Researcher: The target is a bacterial DUF177 domain-containing protein.

Target sequence: MQIEFRKVPFTAKEFNVELDSVKLEGTFCKMSPTLAKVEATLVGSTSVDCCRCGAEYTINLNENLEFLLSNRVYEDESELENLVIEIENDMIDFDEIIESEISSIRSDYHICALCLENKDSIEKEY

Starting minibinder: SISSLEYFEEKFLKKVKGKKLSKEQLEAMKILIEKQYEKLLFKAKKSNKSDREVIDEFFKETPAEVLIRMLYRYLKKLRQ

All structures and binding outcomes here come from computation rather than experiment.

What happens with R69N and Y74R in the binder's helix 4?

Modeller: The pair is predicted to destabilize the complex. Asn69 trades arginine's salt bridge with target Glu101 for hydrogen bonds, while Arg74 turns tyrosine's hydrogen bond with target Asp108 into a salt bridge. Binder Arg73 also loses target Ser104, so the new charge pair apparently cannot cover the losses.

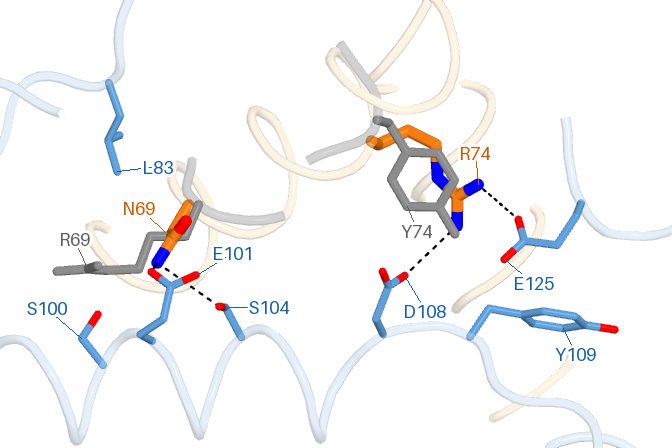
R69N and Y74R near target Glu101, Ser104 and Asp108, with old side chains gray, new ones orange and target residues blue. Dashes in these pictures mark polar contacts in a single prediction; the discussion ignores those that don't recur across predictions.

Researcher: What about F42K in helix 2, with R69V, M70R and Y72V in helix 4?

Modeller: This variant is predicted to bind far more weakly. It replaces side chains that rest against target Arg52, Ser100, Ser104 and Leu83, and removes the charge paired with Glu101. No reliable bound arrangement emerges, so the new contacts are unknown.

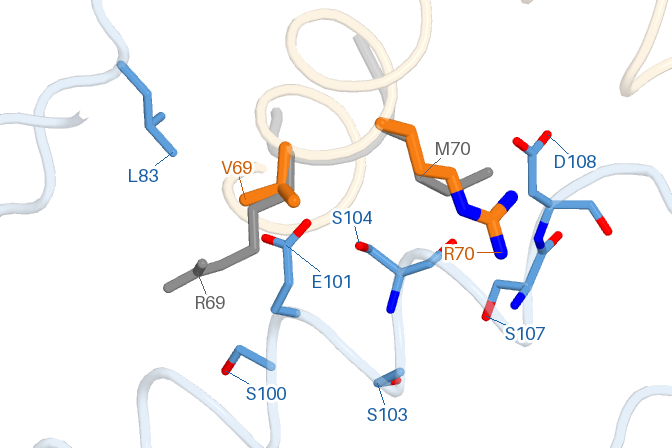
R69V and M70R, overlaid on the earlier design's pose, near target Glu101, Ser104 and Ser107.

Researcher: And S1N, Q25A, L40F and V54A, spread from the amino terminus to helix 3?

Modeller: The modelled interface deteriorates sharply. None of these positions touches the target consistently, before or after. Binder Tyr74 loses its hold on target Asp108, but the contacts do not explain why.

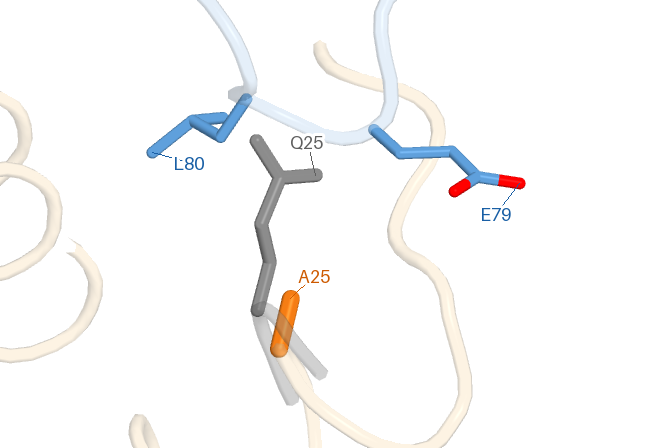
Q25A beside target Glu79 and Leu80.

Researcher: How do Q25E, E27P, F42N and E65D fare?

Modeller: They are predicted to diminish binding greatly. Asn42 exchanges the ring's contact with target Arg52 and Cys53 for a hydrogen bond to the Cys51 backbone, and binder Tyr74 loses target Asp108. The other changed residues make little or no contact, though Pro27 might disturb the binder's helix 2.

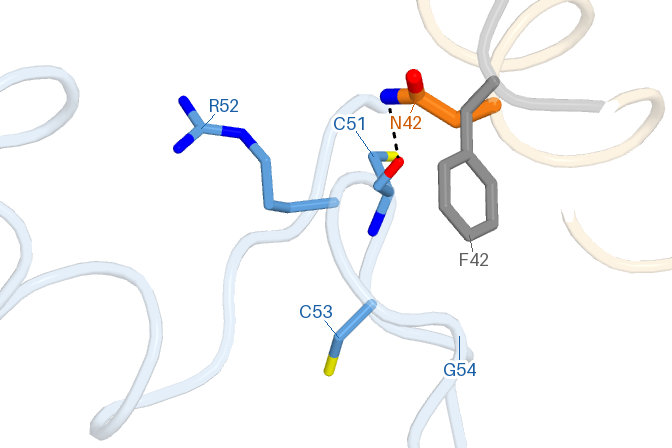
F42N beside target Cys51, Arg52 and Cys53.

Researcher: What do F42L and Y74F do?

Modeller: They are predicted to destabilize the complex severely. Phe74 lacks the hydroxyl for bonding to target Asp108, and Leu42 only grazes target Cys51, leaving Arg52 and Cys53. Binder Glu38 also loses its polar links to target Arg52 and Tyr109.

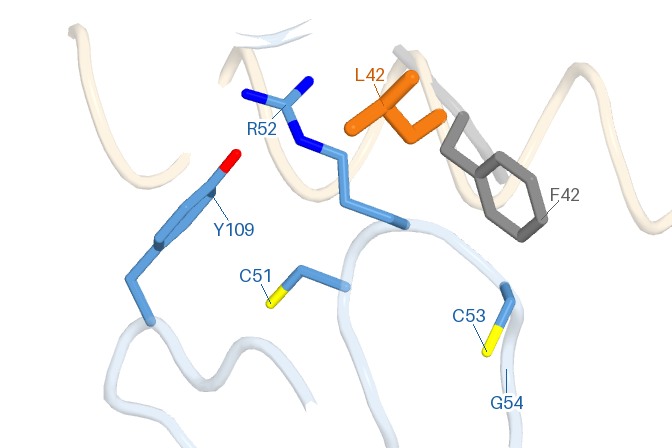
F42L near target Cys51, Arg52 and Cys53.

Researcher: What about F42Y, R69L, M70E and R79H?

Modeller: Binding is predicted to be much weaker, and the binder cannot be placed with confidence. Leu69 cannot keep the salt bridge to target Glu101, and Glu70 may be repelled by that acidic stretch of the target. The individual effects cannot be separated.

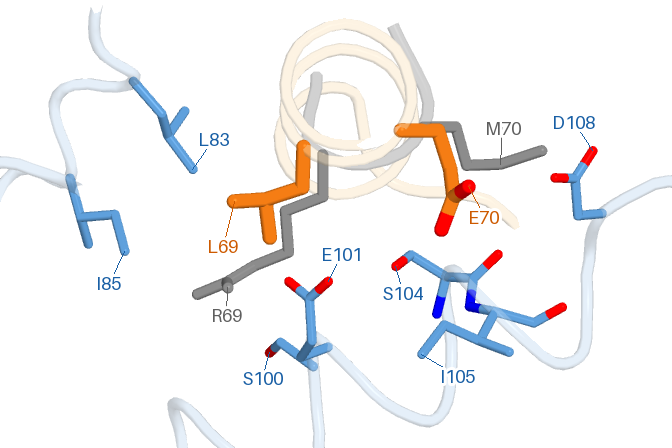
R69L and M70E, overlaid on the earlier design's pose, near target Glu101, Ser104 and Asp108.

Researcher: How about K19L, in the loop after helix 1, with Y72F?

Modeller: The modelled interface deteriorates greatly. Position 19 stays marginal, while Phe72 keeps target Asn82 and Leu83 and adds Leu80. Farther away, binder Lys35 and Glu38 lose interactions with the target's Arg52 and Tyr109 patch, which may contribute.

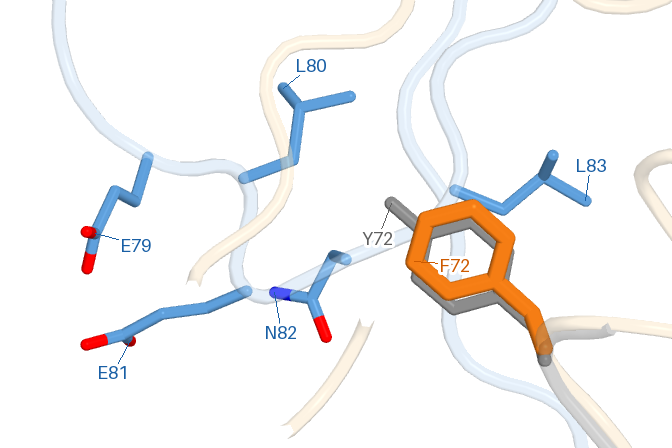
Y72F beside target Leu80, Asn82 and Leu83.

Researcher: And E38W in helix 2, with Y72R?

Modeller: These are predicted to diminish binding sharply. Trp38 offers no lasting contact in place of glutamate's salt bridge to target Arg52 and hydrogen bond to Tyr109. Arg72 shifts from target Asn82 to Glu81 while retaining Leu83. Either change could carry the cost.

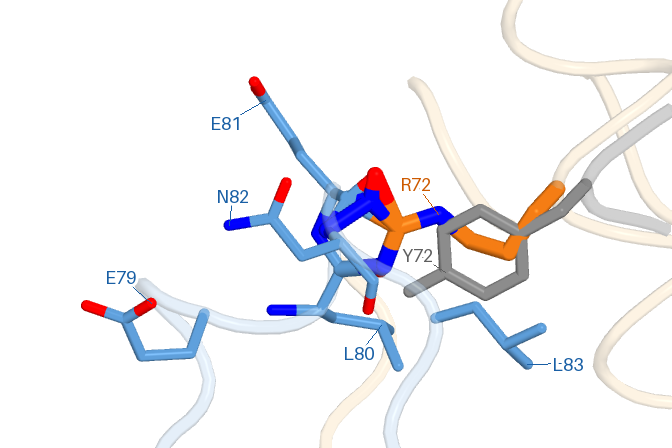
Y72R near target Glu81, Asn82 and Leu83.

Researcher: What follows from Q36Y in helix 2 and R73I in helix 4?

Modeller: The variant is predicted to bind far more weakly, with no trustworthy placement. Binder Gln36 originally bonds to the backbone of target Ser107, and binder Arg73 bridges target Glu101 and Asp108. Isoleucine can pair with neither acid, a plausible source of the damage.

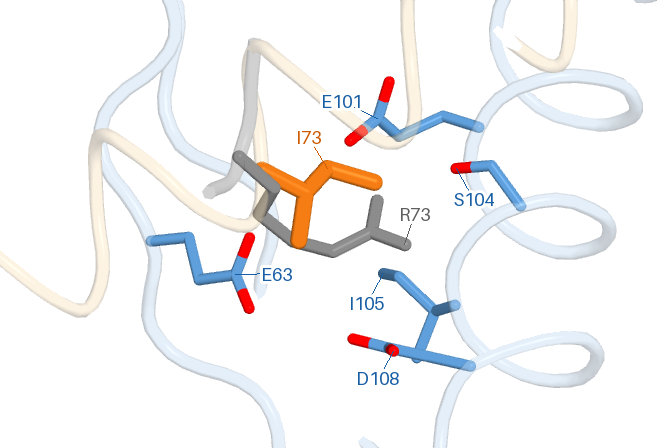
R73I, overlaid on the earlier design's pose, near target Glu101, Ser104 and Asp108.

Researcher: What about R73Q, with K35T in helix 2?

Modeller: They are predicted to destabilize the complex greatly. Thr35 still lies against target Tyr109, although binder Glu38 loses it. Gln73 keeps a hydrogen bond to target Ser104 but forfeits the salt bridges, suggesting that polarity cannot replace positive charge here.

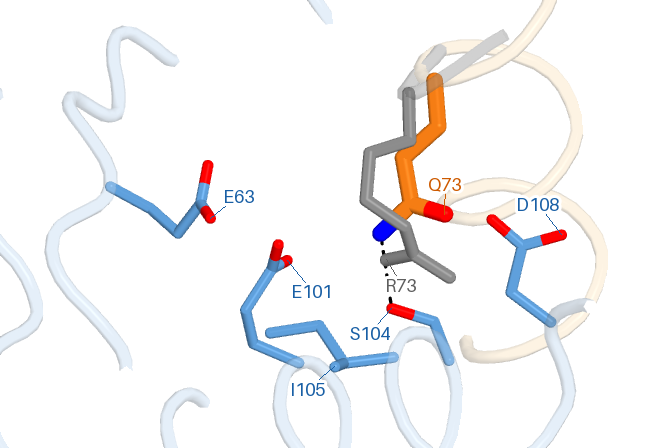
R73Q among target Glu101, Ser104 and Asp108.

Researcher: How do K19M and K35I compare with the current lead?

Modeller: Predicted binding is much weaker. Met19 loses a glancing contact with target Val84, while Ile35 keeps target Tyr109 and adds Tyr126. That extra packing seems insufficient to offset the lost links from binder Glu38 to target Arg52 and binder Tyr74 to target Asp108.

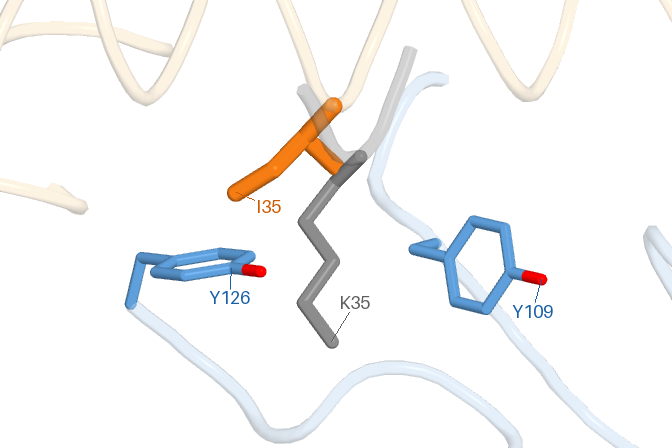
K35I beside target Tyr109 and Tyr126.

Researcher: And Q36N, R73S, Y74H and K77Y?

Modeller: The modelled interface deteriorates severely, so the starting design remains the current lead. Asn36 and His74 both bond to target Asp108, but Ser73 and Tyr77 find no stable partner. Neutral hydrogen bonds again appear a poor substitute for the salt bridges of binder Arg73.

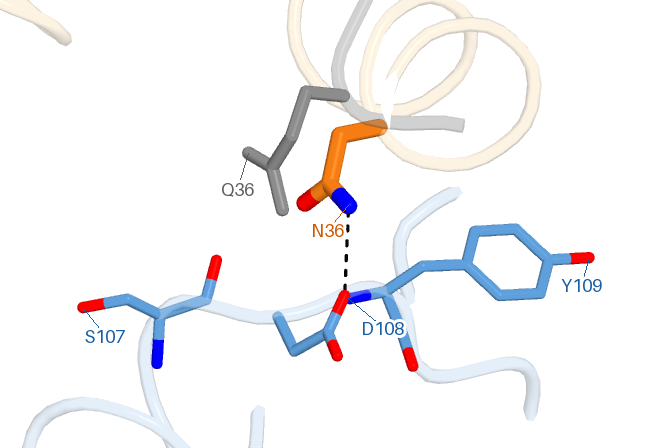
Q36N near target Ser107, Asp108 and Tyr109.

Researcher: What happens with L26K in helix 2 and I68L in helix 4?

Modeller: They are predicted to boost binding, and this variant becomes the current lead. Position 26 stays off the target, and Leu68 touches target Leu83 less than isoleucine does. The benefit may be indirect, as binder Lys19, Glu65 and Arg69 gain packing against target Glu77, Ile85 and Glu101, respectively.

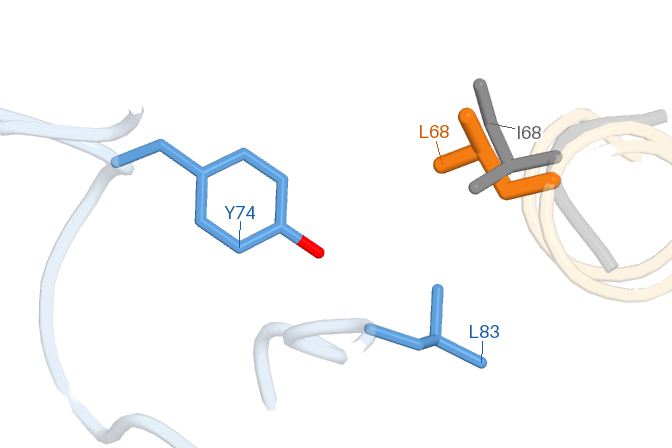
I68L beside target Tyr74 and Leu83.

Researcher: On that background, what do the loop change S22N and Y72F do?

Modeller: The variant is predicted to bind more weakly and is set aside. Asn22 gains a faint contact with target Leu80, and Phe72 meets target Asn82 and Leu83 just as tyrosine does. These contacts leave the decline unexplained.

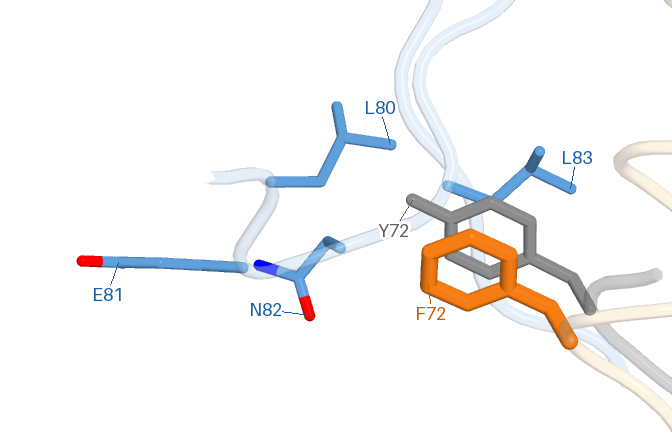
Y72F near target Asn82 and Leu83.

Researcher: What about L68P and R69V?

Modeller: They are predicted to destabilize the complex severely, leaving the bound geometry uncertain. Binder Leu68 hardly engages the target, but proline there could distort helix 4. Val69 also lacks the charge that pairs with target Glu101.

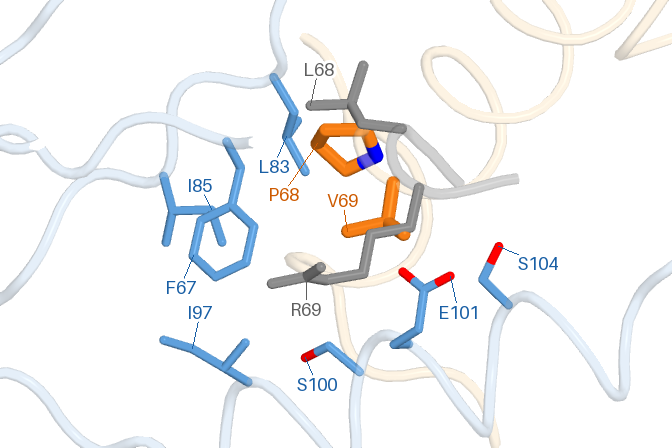
L68P and R69V, overlaid on the earlier design's pose, near target Leu83, Ser100 and Glu101.

Researcher: How about E10M in helix 1, K46R in helix 2, Y72F and K77R?

Modeller: The modelled interface improves, and all four changes join the current lead. Arg77 forms a salt bridge with target Asp108, where lysine has no stable contact. Arg46 moves its hydrogen bond from the backbone of target Cys53 to that of Cys51 and lies against Cys53 and Gly54. Phe72 adds target Glu77 and Glu81 to its contacts, while position 10 stays off the interface. The added charge pair plausibly helps, but no change is isolated, and Y72F also appears in variants predicted to be weaker.

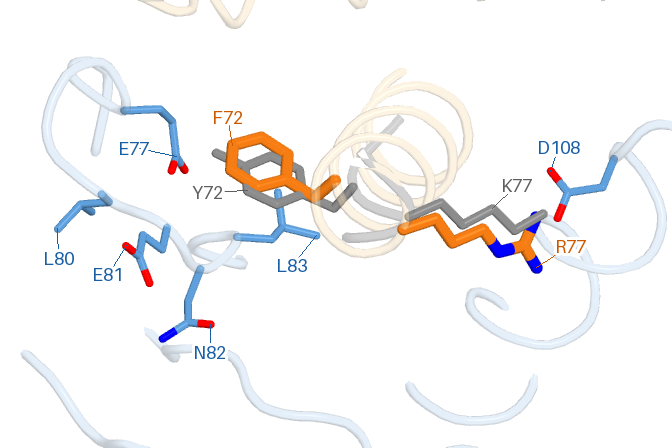
Y72F and K77R with target Glu77, Glu81, Asn82, Leu83 and Asp108.

Researcher: What do the loop changes G18K and K20Q do with L68Y and M70S?

Modeller: They are predicted to diminish binding. Gln20 loses lysine's salt bridge to target Asp76, along with backbone hydrogen bonds to target Glu75, Glu77 and Ser78. Lys18 and Tyr68 make little or no contact. Ser70 replaces methionine's packing with hydrogen bonds to target Ser104 and Asp108, which apparently do not make up for the loosened loop.

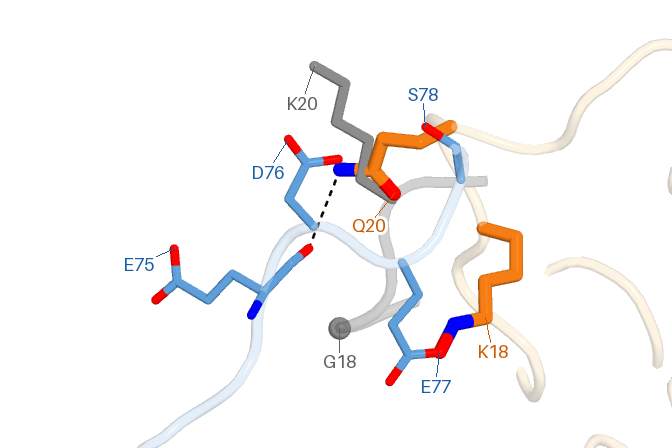
G18K and K20Q near target Glu75, Asp76, Glu77 and Ser78.

Researcher: And M10K and L13K in helix 1, with G18N and F42N?

Modeller: Predicted binding is essentially unchanged, so the current lead stays. Positions 10 and 13 remain off the target, and position 18 still only brushes target Glu75. Asn42 trades contact with target Arg52 for a hydrogen bond to the Cys51 backbone, suggesting that the ring is dispensable in this setting.

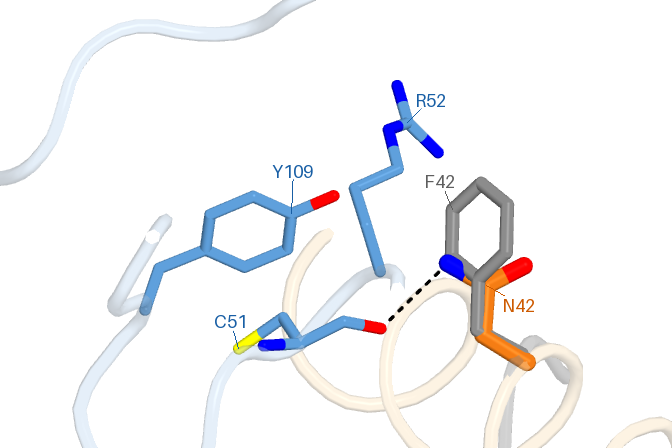
F42N near target Cys51, Arg52 and Tyr109.

Researcher: Which design comes out best overall?

Modeller: The one carrying E10M, L26K, K46R, I68L, Y72F and K77R, which is predicted to bind far more tightly than the start.

Its sequence: SISSLEYFEMKFLKKVKGKKLSKEQKEAMKILIEKQYEKLLFKAKRSNKSDREVIDEFFKETPAEVLLRMLFRYLKRLRQ

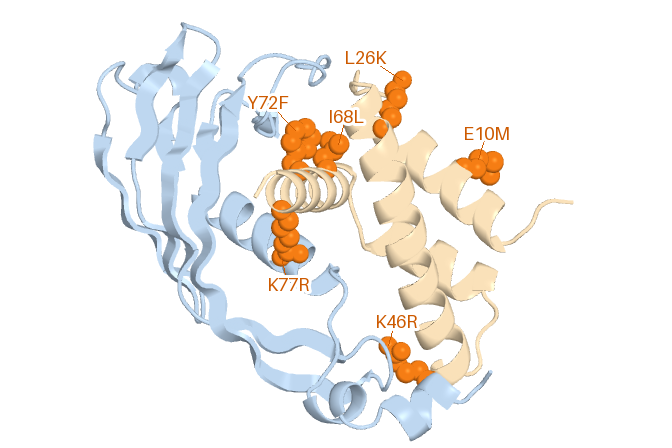
The whole final complex, with the target pale blue, the binder pale orange and side chains that differ from the start as orange spheres.

Researcher: What does this target want from a binder?

Modeller: The predictions favor long, positive side chains on helix 4 facing the target's acids: binder Arg69 for target Glu101, binder Arg77 for target Asp108, and binder Arg73 spanning both. Beside them, binder Val66 and Met70 supply nonpolar packing against the target's serine-rich helix, and an aromatic ring at 72 covers target Asn82 and Leu83.

On helix 2, they favor hydrogen-bond donors that reach exposed backbone, with binder Gln36 and Lys39 meeting target Ser107, and binder Arg46 meeting target Cys51. In the loop, binder Lys19 and Lys20 complement target Glu86 and Asp76.

The predictions disfavor variants that remove positive charge at binder positions 20, 69 or 73, put a charge at 70, or introduce proline into a contacting helix. Because the changes always come in groups, each of these preferences remains an inference.